Mutating a nanobody against a head decoration protein

The target is a head decoration protein from Pseudomonadota: MPTVFTEGMHPGEFLVSEANGRLSRDVVTLAQTSITYQSGSVLAWATDISKWVHYAESGTHGTDTAGAINYARVDASGGDKQATVIARLAEVNGAQLSFLPGTTTNGKAAAAVDLIAAPHLIAVR

The starting nanobody, numbered sequentially along its chain: QVQLQESGGGLVQPGGSLRLSCAASGTIISKSEMGWYRQAPGKERELVASIYVNGYPDYAESVEGRFTISRDNVKNTLYLQMNSLKPEDTAMYYCRDWFRNSWGQGTQVTVSS

The two are predicted to dock like this:
Amino acid sequence: MPTVFTEGMHPGEFLVSEANGRLSRDVVTLAQTSITYQSGSVLAWATDISKWVHYAESGTHGTDTAGAINYARVDASGGDKQATVIARLAEVNGAQLSFLPGTTTNGKAAAAVDLIAAPHLIAVR
Amino acid sequence: QVQLQESGGGLVQPGGSLRLSCAASGTIISKSEMGWYRQAPGKERELVASIYVNGYPDYAESVEGRFTISRDNVKNTLYLQMNSLKPEDTAMYYCRDWFRNSWGQGTQVTVSS
């Protein structure tokens, strides 16, 4: 059987504009997970472990509140990873954001509301 | 202190079924990513199935369609339903809390004719 490889989204392809990279971007800790963080993955701050995780619309303790967007693909299956994220003052292409499987249209809309709210001010177009 | 205790392993014939359980304390499994791993003698430990905070499951290709991961958030217990078992499934099976990088002690599953 032939092996099929799928190339992920290029870094920052979701990014329409940003104020200044020094202002709009942070380096953060992404929690260890089996689910690769894609370029454009919507992230949430998990308060009980003080790390960023995938946004999960039905989560609790912060995981259901979007707050950043992952810049470049990161495989965190072997441990926590430091990664650049878009944390504020940017416009992004909503069609190029990445969500967990099973995320509903309402969940994606809720993430957009979270992202435009202060202090993030990330407009989803 | 996170504690994960697996149970439900045993000896079964090919084609049979087993249900593994992982009772968790010191963590709330619905707030984490939980997973099942297995390790056969002489092989590296491999991911079998995972379930993320939102309840969405994912499976290794070798077990898809035969195994089902689920959780009972009231009992704080993770499950792995294993159907159509094959000799290749013989391994020690471990429960994992991904966010806290915590492991159980394992339960042995042996599939032999």
């Amino acid at each position: 059987m032939p092996t099929v490889f799928t190339e992920g989204m290029h870094p920052g392809e979701f990014l329409v504009s940003e104020a200044n990279g020094r202002l709009s971007r942070d380096v953060v800790t992404l929690a260890q997970t089996s689910i690769t963080y894609q370029s454009g993955s919507v992230l949430a701050w998990a308060t009980d472990i003080s790390k960023w995780v995938h946004y999960a619309e039905s989560g609790t303790h912060g995981t259901d509140t979007a707050g950043a967007i992952n810049y470049a693909r990161v495989d965190a299956s072997g441990g926590d990873k430091q990664a650049t994220v878009i944390a504020r003052l940017a416009e992004v292409n909503g069609a190029q954001l990445s969500f967990l499987p099973g995320t509903t249209t309402n969940g994606k809309a809720a993430a957009a509301v979270d992202l435009i709210a202060a202090p993030h001010l990330i407009a989803v177009r | 202190q996170v504690q994960l205790q697996e149970s439900g392993g045993g000896l079964v014939q090919p084609g049979g079924s087993l249900r593994l359980s992982c009772a968790a304390s010191g963590t709330i499994i619905s707030k984490s990513e939980m997973g099942w791993y297995r390790q056969a003698p002489g092989k590296e430990r491999e991911l079998v199935a995972s379930i993320y905070v939102n309840g969405y499951p994912d499976y290794a290709e070798s077990v898809e369609g035969r195994f089902t991961i689920s959780r009972d958030n009231v009992k704080n217990t993770l499950y792995l339903q294993m159907n159509s078992l094959k000799p290749e499934d013989t391994a020690m099976y471990y429960c994992r809390d991904w966010f806290r990088n915590s492991w159980g002690q394992g339960t042995q599953v042996t599939v032999s004719s």

All structures and outcomes here are computed predictions, and none has been confirmed by experiment.

Does Tyr52→Thr, in the binder's CDR2, favour or disfavour predicted binding?

Result: It strongly disfavours predicted binding. In the starting design, Tyr52 rests against Ile35 in a target loop. With threonine, no reliable complex emerges, so there are no new contacts to inspect. The short side chain may be unable to cover the surface that the ring does.

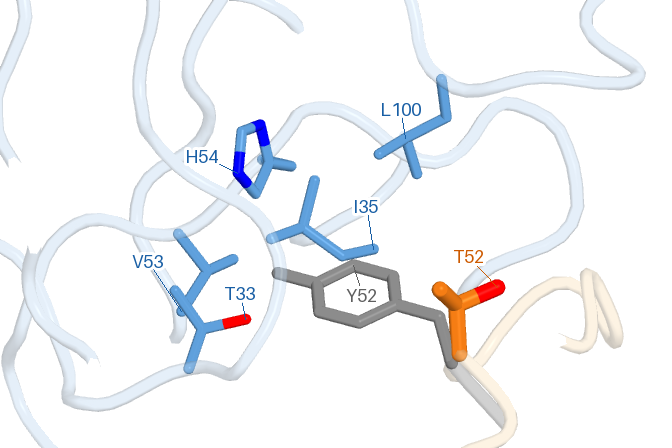
Tyr52→Thr overlaid on the earlier pose near target Ile35, His54 and Leu100, with the old side chain gray, the new one orange and target residues blue. These views use one predicted model apiece and draw its polar contacts as dashes; the text follows the consensus of the predictions, so the two can differ.

Is predicted binding lost with Tyr52→Trp?

Result: Yes, predicted binding declines sharply. Tryptophan is aromatic like the tyrosine that lies against target Ile35, yet this variant cannot be placed with confidence either. Its double ring may be too bulky for the site. Tyr52 stays.

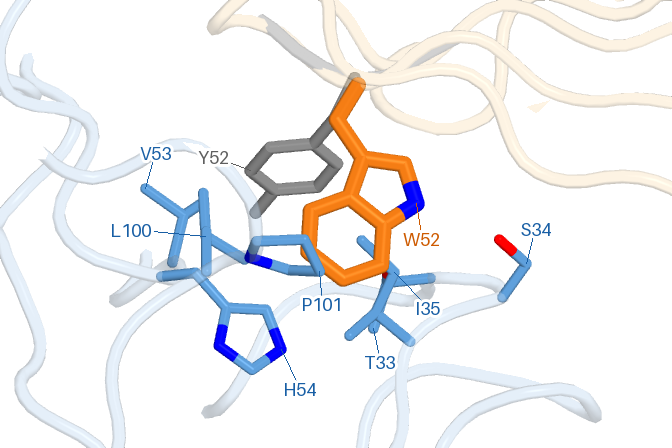
Tyr52→Trp overlaid on the earlier pose near target Ile35, His54, Leu100 and Pro101.

Does Tyr56→Met, also in CDR2, make the modelled binder stickier?

Result: No, it is predicted to be about equally sticky. Tyrosine lies against target Pro101 and Gly102, while methionine keeps only the proline contact. A flexible nonpolar chain seems to serve as well as a ring here. With no gain, the starting design remains the running best.

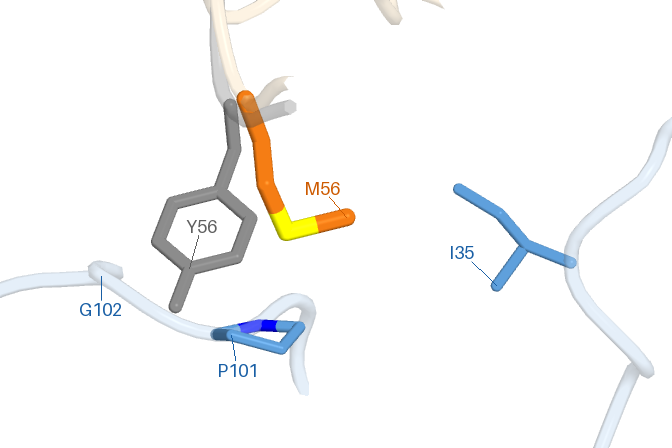
Tyr56→Met beside target Ile35, Pro101 and Gly102.

Would Tyr52→His compromise the binder's predicted hold on the target?

Result: Unlikely; the modelled hold stays about the same. Histidine sits against target Ile35 just as tyrosine does. Given the threonine and tryptophan results, this suggests that the site suits a single flat ring and can do without tyrosine's hydroxyl. The running best keeps Tyr52.

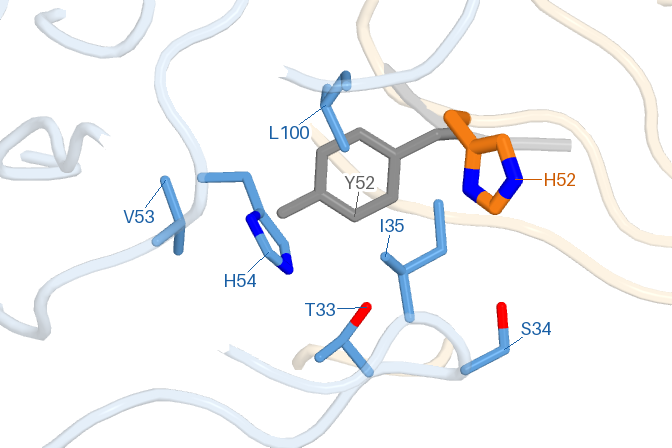
Tyr52→His among target Ile35, His54 and Leu100.

Is the Tyr52→Arg variant predicted to be a weaker or stronger partner?

Result: Much weaker, the prediction suggests, and no dependable pose is found. Arginine has a flat tip, but it is charged and sits on a long, flexible chain. That is probably a poor substitute for a compact ring against nonpolar target Ile35.

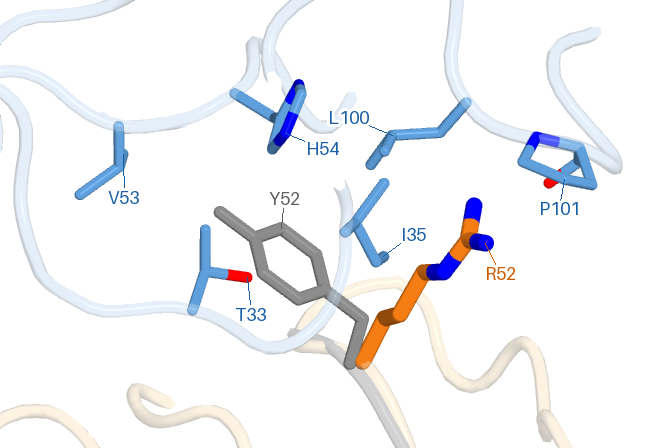
Tyr52→Arg overlaid on the earlier pose near target Ile35, His54 and Leu100.

What does Arg96→Asn, in the binder's CDR3, do to predicted target engagement?

Result: Engagement is expected to be far weaker. Arg96 hydrogen-bonds to Gln32 in a target loop, whereas the asparagine variant has no convincing bound arrangement. Asparagine can form hydrogen bonds too, but it is much shorter and may not reach. Arg96 is retained.

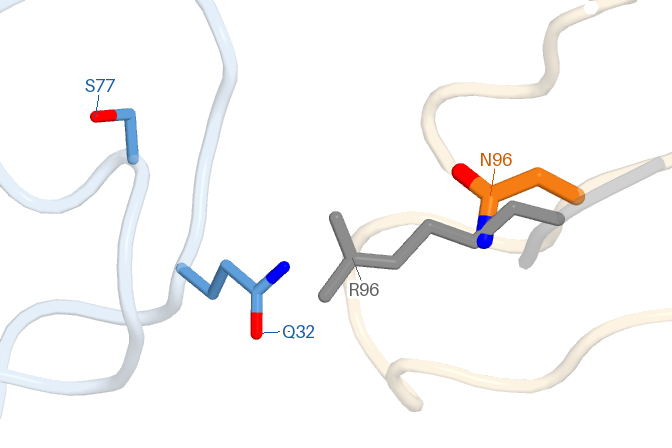
Arg96→Asn with target Gln32 and Ser77.

Does Asp58→Lys, in CDR2, favour or disfavour predicted binding?

Result: It favours predicted binding. The aspartate makes no lasting contact with the target, while lysine hydrogen-bonds to the backbone of target Ser34. Lysine is longer and ends in a hydrogen-bond donor, which could let it reach a carbonyl that aspartate cannot use. This variant becomes the running best.

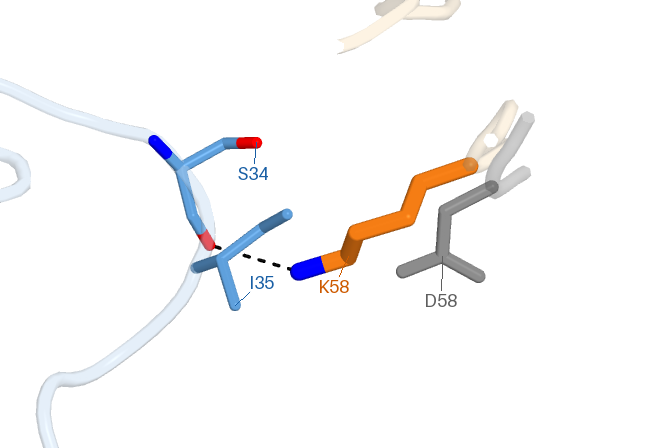
Asp58→Lys beside target Ser34 and Ile35.

Is predicted binding lost with Trp98→Ile, in CDR3?

Result: No, predicted binding improves. Tryptophan spreads across target Gln32, Thr33, Ser34 and Ser77, and isoleucine keeps only Gln32. Elsewhere, binder Tyr56 gains contact with target Ile35, and binder Glu33 stops packing against target Ser34.

These contacts do not readily explain the gain, though a smaller side chain may let the binder settle better against this polar patch. Ile98 joins Lys58 in the running best.

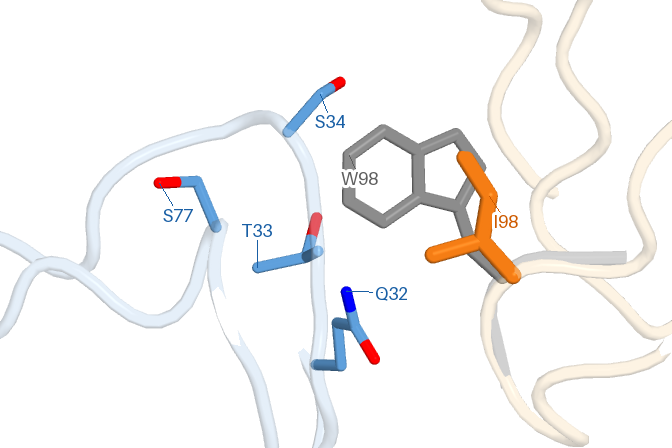
Trp98→Ile with target Gln32, Thr33, Ser34 and Ser77.

Does Arg100→Leu, in CDR3, make the modelled binder stickier?

Result: No, it is predicted to be much less sticky. In the running best, Arg100 lies against target Ile49. Leucine might seem a natural partner for isoleucine, but it makes no persistent target contact, and the binder shifts position. Binder Tyr56 leaves target Ile35, and binder Arg96 loses its hydrogen bond to target Gln32.

Arginine's reach probably matters, and so may its charge, since it forms a salt bridge with target Asp48 in the starting design. Arg100 stays.

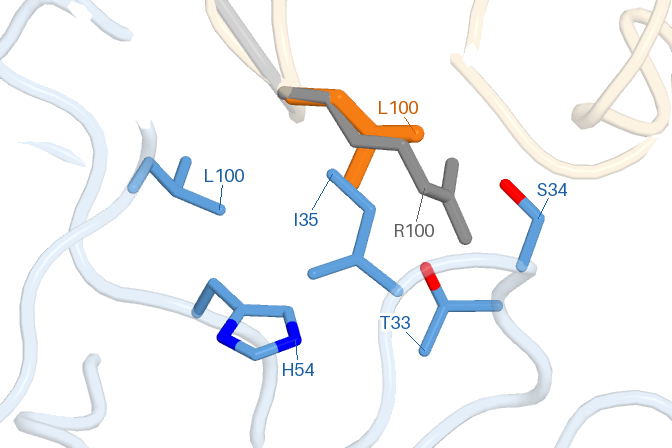
Arg100→Leu, with the earlier binder overlaid on the new pose, and target Thr33, Ser34, Ile35, His54 and Leu100.

Would Lys31→Ala, in CDR1, compromise the binder's predicted hold?

Result: Unlikely; the hold is predicted to tighten. Lysine both touches and hydrogen-bonds to His61 in a target loop. Alanine gives up the hydrogen bond but nestles against target His61 and Asp48. Binder Arg100 also gains a hydrogen bond to the backbone of target Asp48, while binder Tyr56 loses contact with target Ile35.

A small methyl group plausibly allows a closer fit that outweighs the lost bond. The running best now carries Ala31, Lys58 and Ile98.

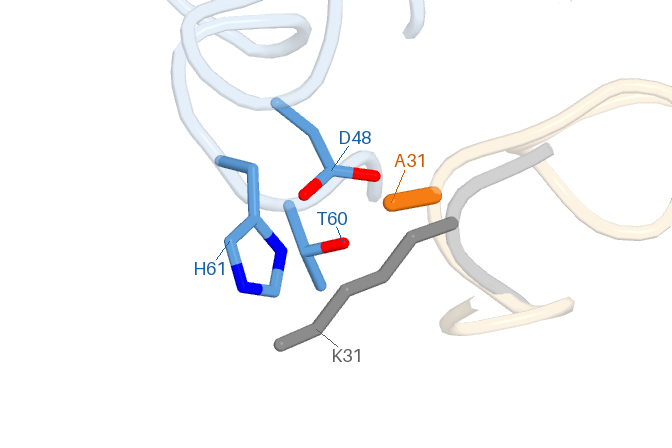
Lys31→Ala near target Asp48, Thr60 and His61.

Is the Phe99→Glu variant, altered in CDR3, predicted to be a weaker or stronger partner?

Result: Far weaker, according to the prediction. Phe99 covers target Ile49, in a loop, and target Val53, in a strand. With glutamate, the complex cannot be modelled with confidence. Burying a negative charge against these two nonpolar side chains is likely to be costly.

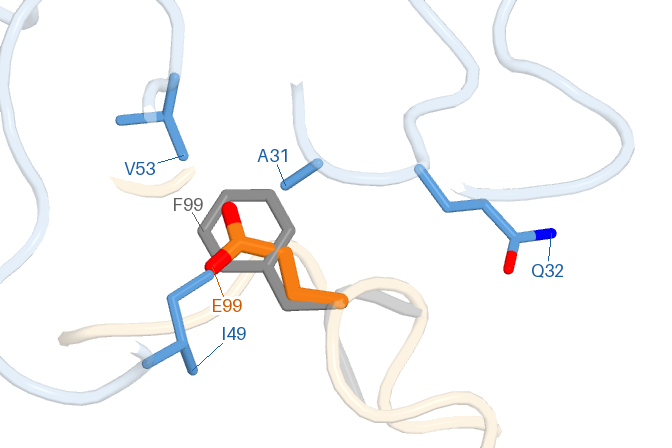
Phe99→Glu overlaid on the earlier pose near target Ala31, Gln32, Ile49 and Val53.

What does Tyr52→Ile do to predicted target engagement?

Result: Predicted engagement is much weaker. In the current running best, Tyr52 packs against target Ile35, His54 and Leu100 and hydrogen-bonds to the His54 backbone. Isoleucine retains only Leu100. Binder Lys58 gains packing against target Ser34, but binder Ala31 loses target His61 and binder Val53 loses target Gly59.

Being hydrophobic is apparently not enough. Of the replacements tried here, only histidine holds up, which again points to a ring of moderate size.

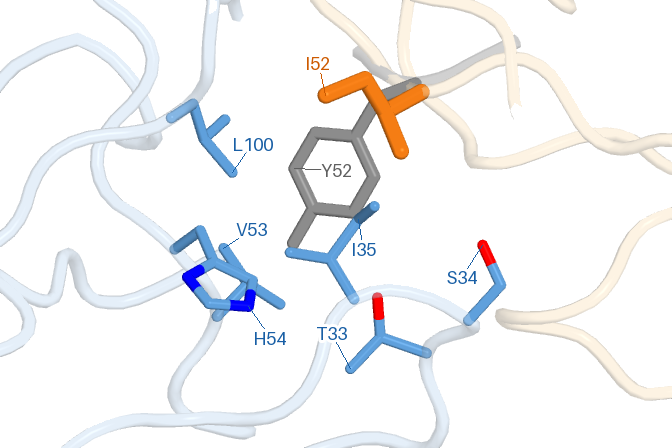
Tyr52→Ile among target Ile35, His54 and Leu100.

Does Ile98→Gly favour or disfavour predicted binding?

Result: It heavily disfavours predicted binding. Isoleucine sits against target Gln32, which glycine only grazes, and a new contact between binder Asn54 and target Leu100 does not compensate. Removing the side chain may leave a gap or loosen CDR3. Since isoleucine does better than both tryptophan and glycine, an intermediate size seems to fit best, and Ile98 stays.

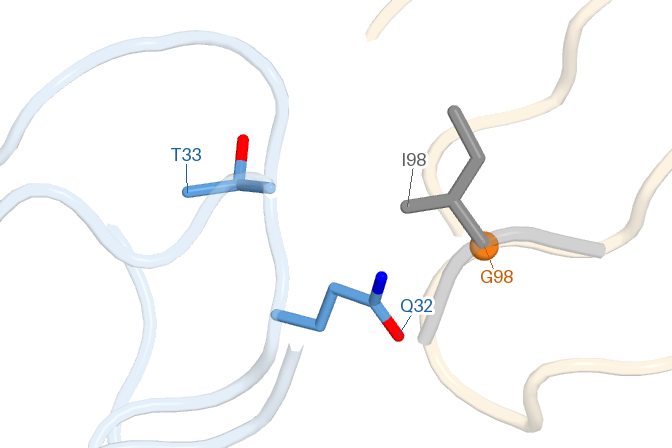
Ile98→Gly beside target Gln32 and Thr33.

Is predicted binding lost with Phe99→Leu?

Result: Yes, predicted binding falls steeply. Where phenylalanine rests on target Ile49 and Val53, leucine just brushes them, along with target Ala31 and Gln32. Binder Tyr56 and Lys58 pick up packing against target Ile35 and Ser34, respectively. However, binder Ala31 loses target His61, binder Val53 loses target Gly59, and binder Arg100 loses its bond to the target Asp48 backbone.

Together with the glutamate result, this suggests that the patch needs a broad nonpolar face. Phe99 is kept.

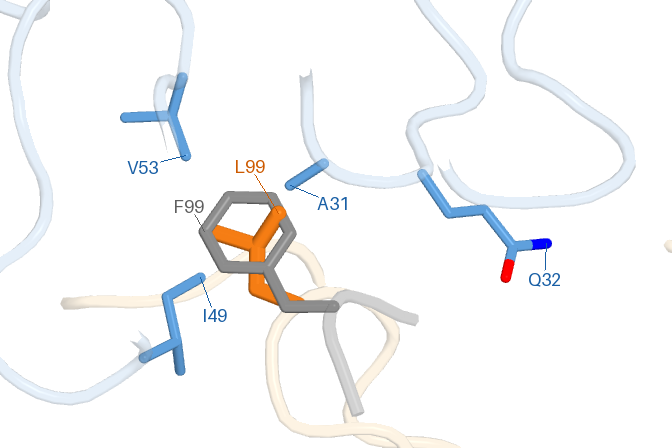
Phe99→Leu with target Ala31, Gln32, Ile49 and Val53.

Does Ile28→Val, in CDR1, make the modelled binder stickier?

Result: No, its predicted stickiness is about the same. Both side chains rest on target His61, so isoleucine's extra carbon seems dispensable. Binder Asn54 gains contact with target Leu100, while binder Val53 loses target Gly59. The running best keeps Ile28.

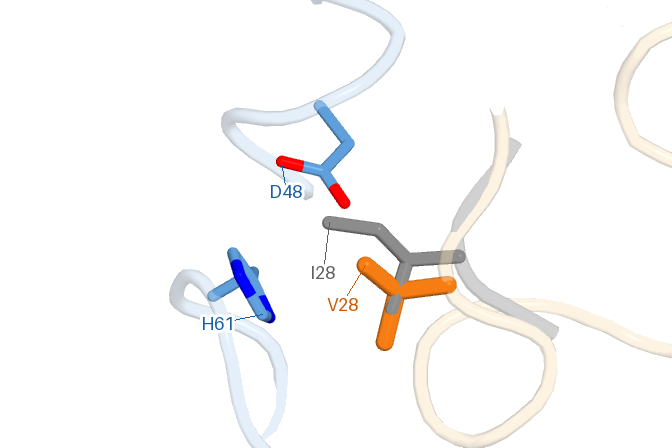
Ile28→Val near target Asp48 and His61.

Would Asn101→Asp, in CDR3, compromise the binder's predicted hold?

Result: Unlikely; the hold is expected to stay much as it is. Either residue only skims target Gln32, which may be why the added charge matters little. The backbone of binder Ile98 gains a hydrogen bond to target Gln32 without an overall benefit, so the mutation is not carried forward.

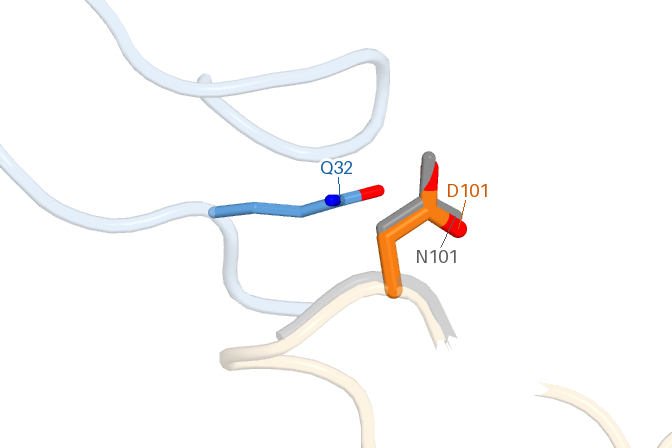
Asn101→Asp beside target Gln32.

The best design overall is Lys31→Ala/Asp58→Lys/Trp98→Ile. It is predicted to bind far better than the starting nanobody, and its interface is modelled with confidence.

Its sequence is: QVQLQESGGGLVQPGGSLRLSCAASGTIISASEMGWYRQAPGKERELVASIYVNGYPKYAESVEGRFTISRDNVKNTLYLQMNSLKPEDTAMYYCRDIFRNSWGQGTQVTVSS

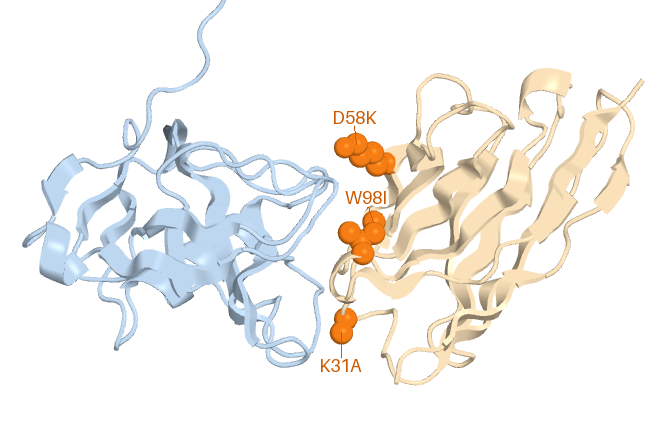
The whole final complex, with the target pale blue, the binder pale orange and the side chains that differ from the start as orange spheres.

So what does this target want from a binder? The predictions favour two aromatic anchors. One is a single ring at binder position 52, where tyrosine meets target Ile35, His54 and Leu100; histidine also serves in the starting design. The other is Phe99, over target Ile49 and Val53. They also favour long, positively charged side chains at three binder positions: Arg96 for target Gln32, Lys58 for the target Ser34 backbone, and Arg100 for packing on target Ile49 and a salt bridge with target Asp48. Binder Glu33 and Ser50 add hydrogen bonds to the target loop around Ser34, though neither is tested by mutation.

Less bulk is favoured at two binder positions, with alanine at 31 against target Asp48 and His61, and isoleucine at 98 against target Gln32. Positions 28, 56 and 101 each tolerate the one replacement tried. The predictions argue against a non-aromatic or oversized residue at 52, leucine or glutamate at 99, glycine at 98, and trading the arginines at 96 and 100 for shorter, neutral side chains.